# A nanobody against a cyclic-phosphate processing receiver domain

Our target is a cyclic-phosphate processing receiver domain-containing protein from Alphaproteobacteria.

Target sequence: MRIFLNDERLPPEDGKGWIIVRSVGDAITWVEANGFPVFVSFDNDLGEREPEGRCFASWLLELDMDLGDMPEDFAFYVHSQNVVAADHIRSRIDGHLAERTREKAAGRPWPPQRPREPWGRLG

Starting nanobody, numbered sequentially along the chain: QVQLQESGGGLVQAGGSLRLSCAASGRPFILLAMGWFRQAPGKEREFVTAIRWATGRTNYADSVKGRFTISRDNAKNTAYLQMNSLKPEDTAVYYCAGRVITLDSPDDPEVYWGQGTQVTVSS

Modelled complex:
Amino acid sequence: MRIFLNDERLPPEDGKGWIIVRSVGDAITWVEANGFPVFVSFDNDLGEREPEGRCFASWLLELDMDLGDMPEDFAFYVHSQNVVAADHIRSRIDGHLAERTREKAAGRPWPPQRPREPWGRLG
Amino acid sequence: QVQLQESGGGLVQAGGSLRLSCAASGRPFILLAMGWFRQAPGKEREFVTAIRWATGRTNYADSVKGRFTISRDNAKNTAYLQMNSLKPEDTAVYYCAGRVITLDSPDDPEVYWGQGTQVTVSS
Repeated sequence: MRIFLNDERLPPEDGKGWIIVRSVGDAITWVEANGFPVFVSFDNDLGEREPEGRCFASWLLELDMDLGDMPEDFAFYVHSQNVVAADHIRSRIDGHLAERTREKAAGRPWPPQRPREPWGRLG
Repeated sequence: QVQLQESGGGLVQAGGSLRLSCAASGRPFILLAMGWFRQAPGKEREFVTAIRWATGRTNYADSVKGRFTISRDNAKNTAYLQMNSLKPEDTAVYYCAGRVITLDSPDDPEVYWGQGTQVTVSS
């Protein structure tokens, strides 16, 4: 399942079967109902009073840290014209994927065990 | 900034029931989890229960299992704690907590606390 996150634009006409979501809230609702996507194309600026796309990236990474549901072949693209936010999203996700690869190569389980106190570590 | 508004506390006789509510509001945010902690006089704050916002998965302290039920209403950003079969040892100030992603700290989810609600269980 491939998610295209953008408040106004359409995905490329590439025949790949995009799920279009117009906000972080809609994206989260879709993932809750359908499971972790195999691909996400991120915008960042999703309109006034809306959480930005980098918040959805963080949400996905926290979900993987909690449940380990991110597909082994998960991939992404950032189509945002906001260069600073796009670099941030790429750096965050690339770092997460590298950490997961390193942990699995070392024979450690994914996701890592997390402490539960003071509650900020709910996984 | 995010605010957690608690309600529903009070005085109840042993064996009785109460329902607490905790509503999150403020600038754009994404909930990762909500839950309750409690603090009796002269004691440290202790974990009571939490619910993961994405999945609805719950966790309970052993002392409340089978008597307390946490639930959520996604649309209202509100969690509910149904407390049944209350005992004098449940007497405490109950603090709602929320783990959230905000624009100020999208990489480092933060924990916000409610003001606290007194629950008193008499013999």

Every structure and outcome here is a computed prediction, and nothing has been measured in the lab.

## 1. T55V and P106R

We begin with T55V in the binder's CDR2 and P106R in its CDR3. Thr55 grazes the target's Leu63 and Leu67, while Pro106 rests on target Arg54 and hydrogen-bonds to Ser58 through its backbone.

Predicted affinity falls. The pose shifts, Val55 meets target Glu32, and Arg106 loses the hydrogen bond. Trading a rigid proline for a positive charge beside an arginine may be costly, though either mutation could be responsible.

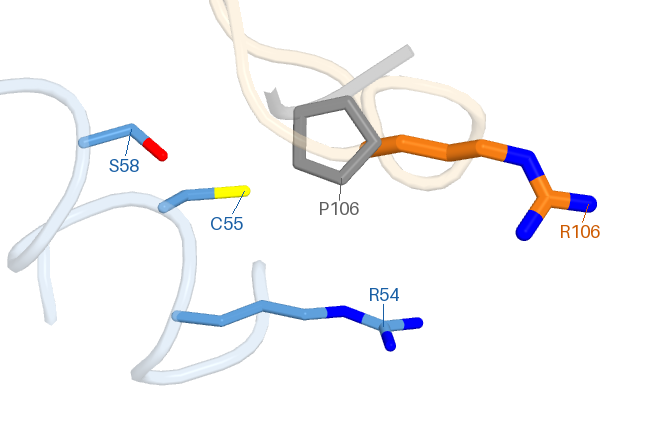
P106R beside target Arg54, Cys55 and Ser58, with the old side chain gray, the new one orange and target residues blue. The close-ups each come from a single predicted structure, whose polar contacts are dashed; the text counts only contacts that most of the models share.

## 2. R99Q and P106D

Back on the starting design, R99Q removes a CDR3 arginine that forms a salt bridge with target Glu62. P106D replaces the proline lying against Arg54.

This ranks worse. No reliable pose emerges, so we can only suspect the loss of the charge pair, the proline, or both.

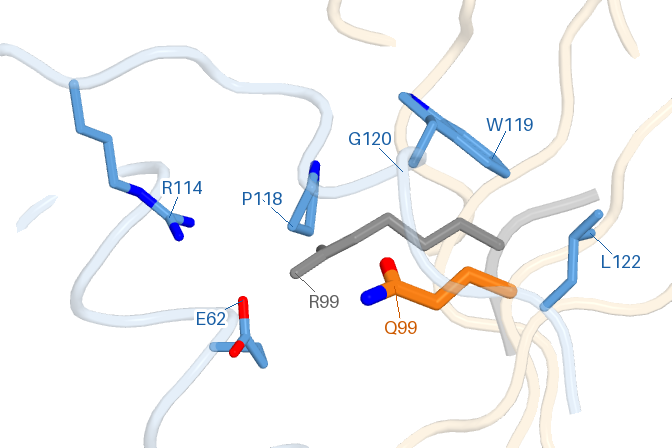
R99Q with target Glu62, Arg114 and Trp119.

## 3. T55V and P106N

Now we pair T55V with P106N, again replacing the lightly touching threonine and the proline at target Arg54 and Ser58.

The result is a poorer predicted binder. Neither new residue keeps a steady hold on the target. Positive, negative and neutral replacements have all fared worse, suggesting that proline's shape matters, although it never changes alone.

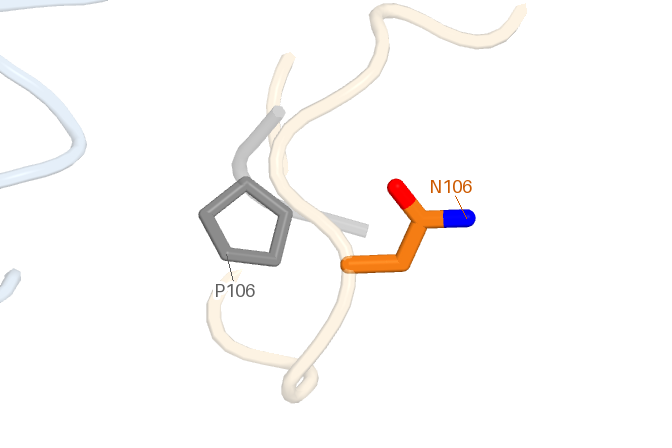
P106N, with the old binder laid onto the new pose and no target residue close enough to draw.

## 4. P28S and A33F

Let's move to CDR1, with P28S and A33F. Pro28 lies against the target's Arg49 and Pro51, and Ala33 against its Trp119.

Predicted affinity is about the same, and we keep the starting design. Ser28 retains Pro51 and hydrogen-bonds to the backbone of Arg49, while Phe33 still meets Trp119. Both positions seem to have some latitude.

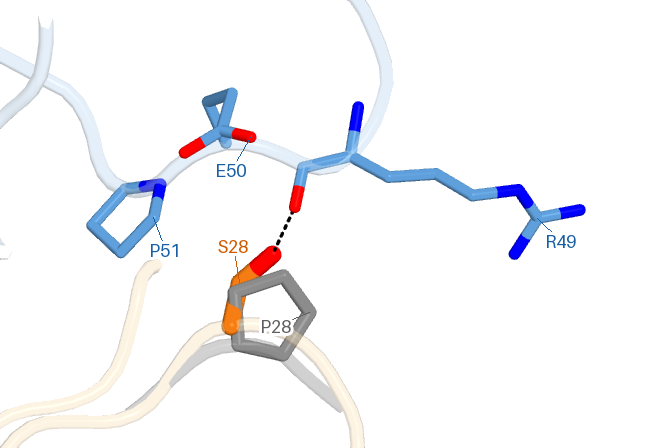
P28S beside target Arg49, Glu50 and Pro51.

## 5. I30M

I30M changes a CDR1 isoleucine nestled among the target's Val24, Ile28, Pro51, Cys55 and Trp59.

The mutation is predicted to weaken binding. Met30 keeps only Cys55, and the binder's Pro28 and Ile101 lose contacts too. Being hydrophobic is apparently not enough: this patch probably suits a compact, branched side chain better than a long, flexible one.

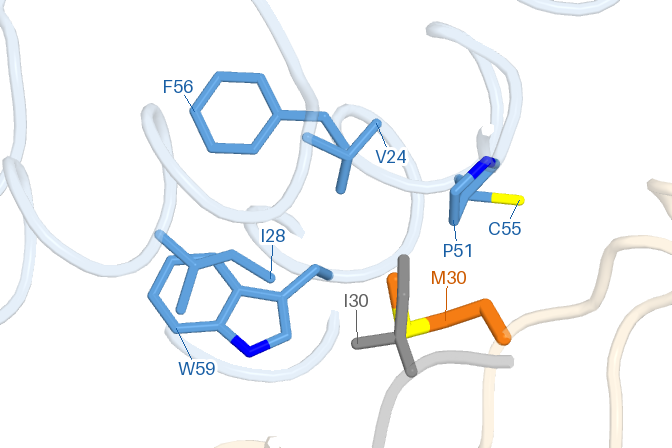
I30M among target Val24, Ile28, Pro51, Cys55, Phe56 and Trp59.

## 6. L103G and D108G

L103G and D108G remove two CDR3 side chains. Leu103 leans on target Glu52, and Asp108 has no consistent partner.

The design ranks better and becomes the best design so far. The backbone of Gly103 hydrogen-bonds to target Arg54, and Gly108 brushes Arg92. Elsewhere, the binder's Arg57 bonds to the backbone of target Gly123, though Ile30 and Leu32 lose some packing. Glycine may let the loop settle more comfortably, but we cannot divide the credit.

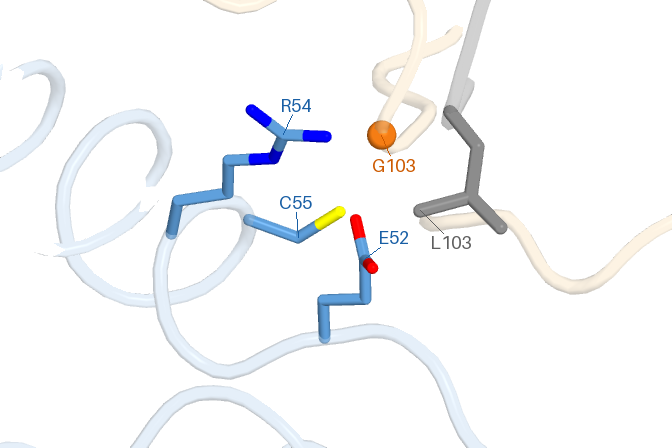
L103G near target Glu52, Arg54 and Cys55.

## 7. L32Y

With both glycines in place, we try L32Y in CDR1. Here Leu32 only skims the target's Trp59 and Glu62.

This is a better predicted binder, and we carry it forward. Tyr32 packs against Trp59, Glu62 and Asp66, and hydrogen-bonds to Asp66 and the backbone of Glu62. That likely explains the gain, since a ring with a hydroxyl suits a surface that is part aromatic and part acidic.

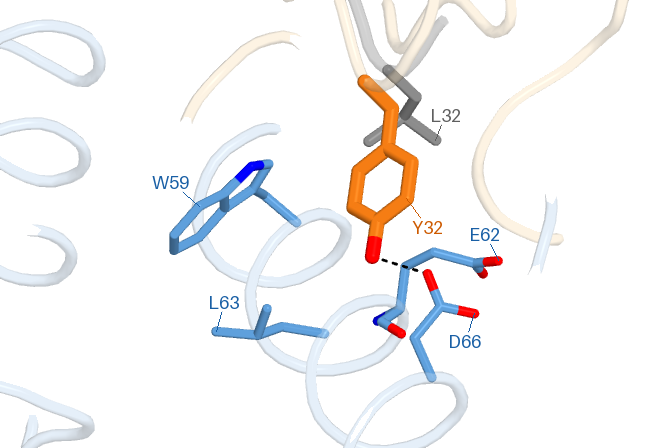
L32Y against target Trp59, Glu62, Leu63 and Asp66.

## 8. A33L and G103Y

A33L and G103Y both add bulk. Ala33 currently just reaches target Leu122, and Gly103 has its backbone bond to Arg54.

Predicted affinity falls sharply. Leu33 contacts target Trp119 and Leu122, but Tyr103 loses the hydrogen bond and makes only glancing contacts. Because phenylalanine was tolerated at 33 earlier, I suspect the tyrosine, although neither mutation is isolated.

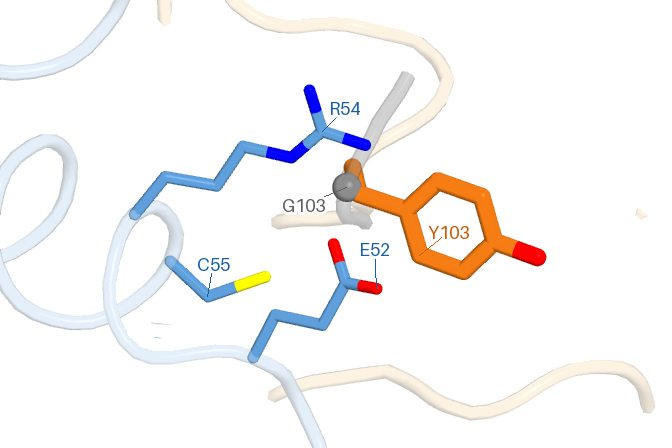
G103Y near target Glu52, Arg54 and Cys55.

## 9. Y32D and D107S

Y32D replaces the tyrosine that spans target Trp59, Glu62 and Asp66. D107S replaces a CDR3 aspartate that, in this model, is only just in touch with Arg92.

The pair is predicted to be harmful. Neither newcomer finds a lasting contact. Asp32 gives up the ring and brings negative charge toward two acidic residues, a plausible cause, though Ser107 may contribute.

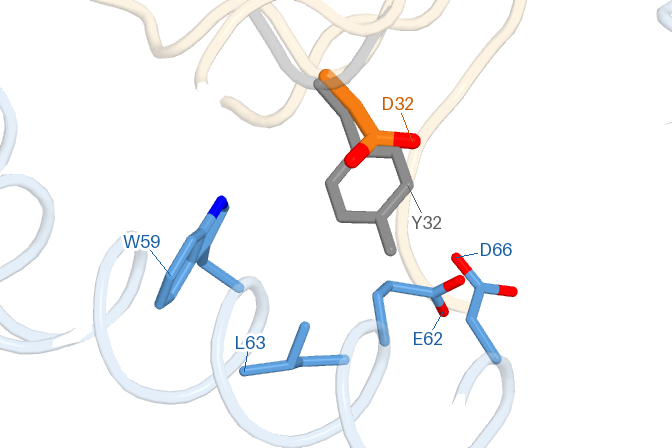
Y32D with target Trp59, Glu62, Leu63 and Asp66.

## 10. P109R

Next comes P109R, in CDR3, where the proline sits against target Glu62.

It ranks worse. You might expect a salt bridge to the glutamate, but Arg109 loses that contact and lies near target Arg92. Repulsion and the loss of proline's stiffness could both play a part.

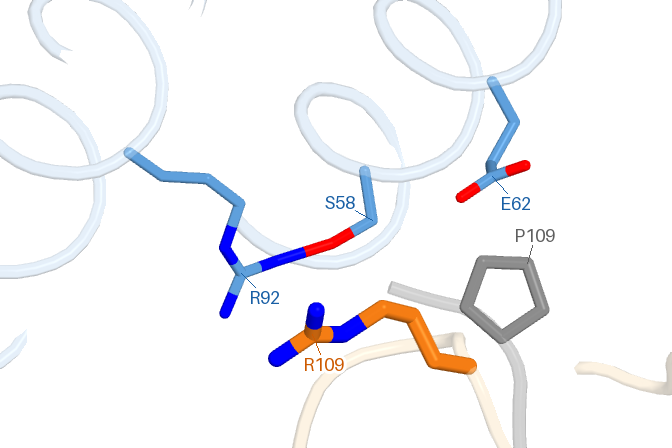
P109R with target Ser58, Glu62 and Arg92.

## 11. A54L and T55K

A54L and T55K alter neighbors in CDR2. In the best design so far, both Ala54 and Thr55 touch target Glu32.

Together they are predicted to weaken binding. Leu54 adds contacts with target Trp59 and Leu63, but Lys55 finds no stable partner, and the binder's Ile101 comes away from Ser58. Extra bulk here may disturb the fit of CDR3.

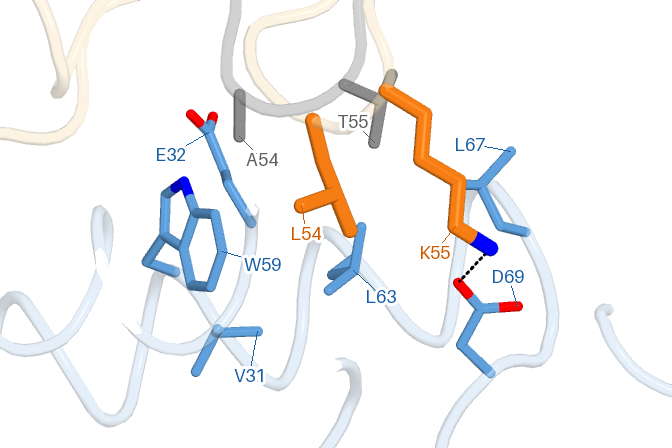
A54L and T55K near target Glu32, Trp59 and Leu63, with the old binder laid onto the new pose.

## 12. T55S and T102S

T55S and T102S each trim off a methyl group. Thr55 rests on target Glu32, while Thr102, in CDR3, grazes Cys55.

Predicted affinity rises, making this the best design so far. Both serines touch those partners only faintly, so their own contacts don't explain the gain. Perhaps they let other residues settle: the binder's Ile30, Phe47 and Pro106 regain target Cys55, Trp119 and Arg54, respectively, even as Gly103 loses its hydrogen bond.

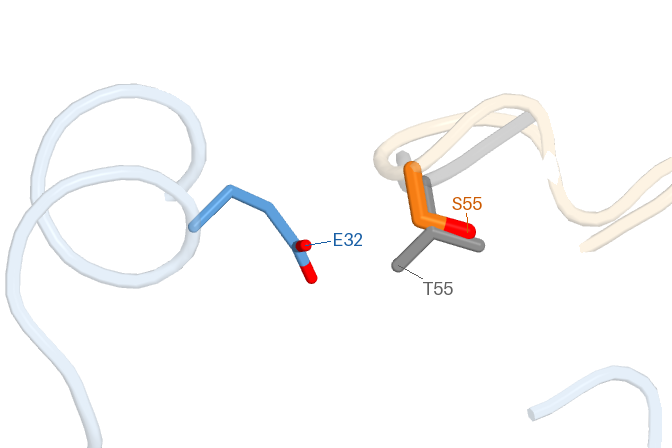
T55S beside target Glu32.

## 13. P109R

Keeping both serines, we revisit P109R. The proline still lies against target Glu62.

This time the design is a far poorer predicted binder. Arg109 makes no steady contact, and the binder's Asp107 loses its backbone bond to target Arg92. Repulsion is not evident here, so proline's role in shaping the loop may be the more general explanation.

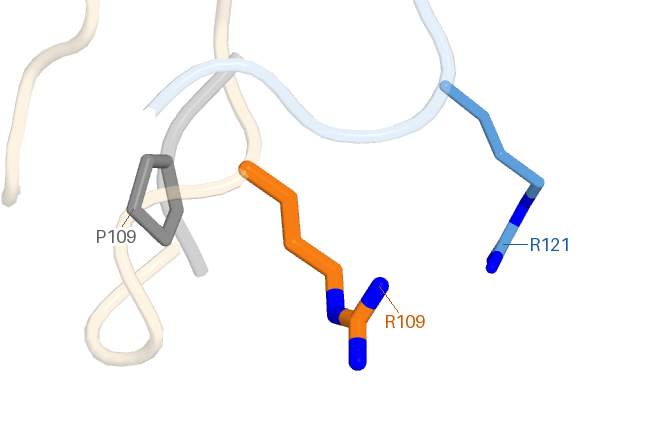
P109R with target Arg121, the old binder laid onto the new pose.

## 14. P28I and P109R

P28I and P109R replace two prolines, the first lying along target Arg49, Glu50 and Pro51, the second on Glu62.

The combination ranks far worse. Ile28 keeps the same partners. Arg109 does form a salt bridge with Glu62, but sits near target Arg114, and the binder's framework residues Phe37 and Phe47 lose Trp119. P109R alone already causes a large drop, so we learn little about Ile28.

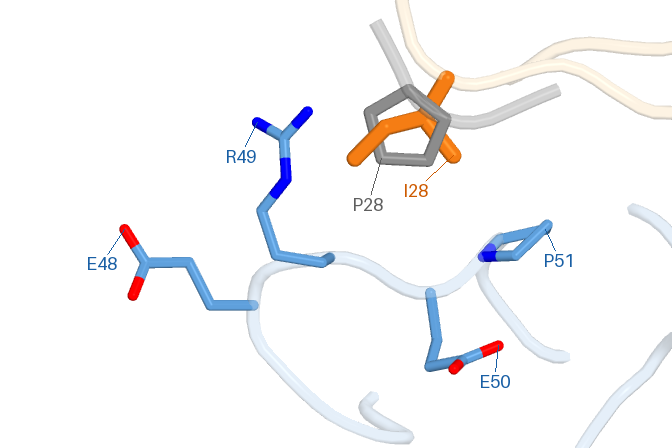
P28I along target Glu48, Arg49, Glu50 and Pro51.

## 15. A33S and I101P

Consider A33S with I101P. Ala33 touches target Trp119, and Ile101, in CDR3, lies across Cys55, Ser58 and Trp59.

Predicted affinity drops steeply, and no trustworthy pose is found. Proline could remove hydrophobic packing and bend the loop, while serine puts a polar group by the tryptophan. We can't separate the two effects.

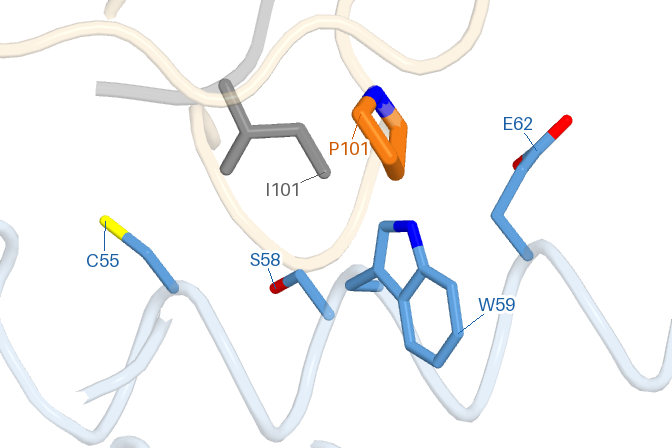
I101P with target Cys55, Ser58, Trp59 and Glu62, the variant laid onto the earlier design's pose.

## 16. D107S and P109R

Here D107S joins P109R. Asp107 now hydrogen-bonds to target His88 and holds Arg92 through a salt bridge, a backbone bond and packing. Pro109 rests on Glu62.

The design is a poorer predicted binder. Ser107 merely brushes Glu62 and Arg92, while Arg109 touches Glu62 but lies near Arg114. The lost salt bridge may matter, yet P109R alone does even worse, so we cannot pin the decline on serine.

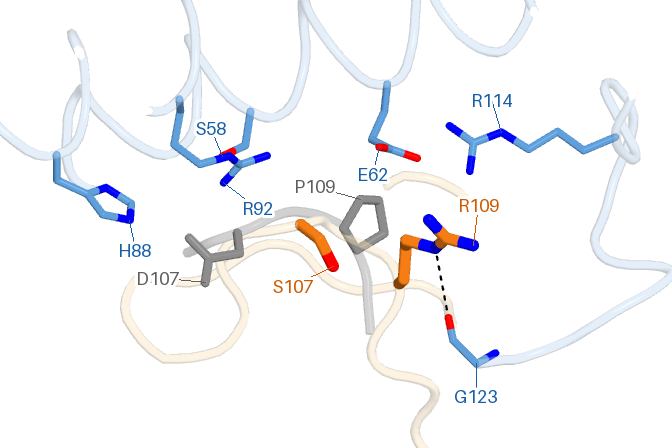
D107S and P109R with target Glu62, His88, Arg92 and Arg114.

## What this target wants

The best overall is design 12, carrying L32Y, T55S, T102S, L103G and D108G. It ranks far better than the start, and its interface is predicted with confidence.

Final sequence: QVQLQESGGGLVQAGGSLRLSCAASGRPFILYAMGWFRQAPGKEREFVTAIRWASGRTNYADSVKGRFTISRDNAKNTAYLQMNSLKPEDTAVYYCAGRVISGDSPDGPEVYWGQGTQVTVSS

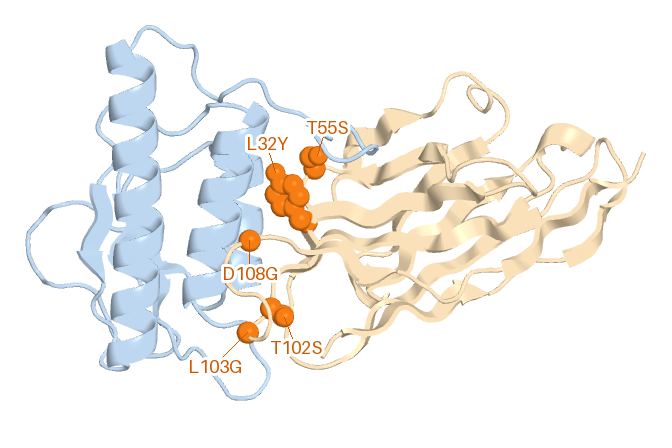
The final complex, with the target pale blue, the binder pale orange and side chains that differ from the start as orange spheres.

The predictions favor branched hydrophobic residues at binder positions 30 and 101, covering the patch around target Cys55, and tyrosine at 32, bridging Trp59, Glu62 and Asp66. The choices at 30 and 32 are backed by single mutations.

The modelled interface also surrounds target Trp119 with the binder's Ala33, Phe37, Phe47, Ala50, Ala97 and Val111, so that cradle is probably best kept nonpolar. Binder Arg99 and Asp107 supply opposite charges for target Glu62 and Arg92, though neither is tested alone.

For loop shape, the predictions favor proline at 106 and 109, and small residues at 55, 102, 103 and 108, the latter gained only in pairs. They argue against methionine at 30 and arginine at 109 and, more tentatively, against an acid at 32, proline at 101 and added bulk at 54, 55 or 103.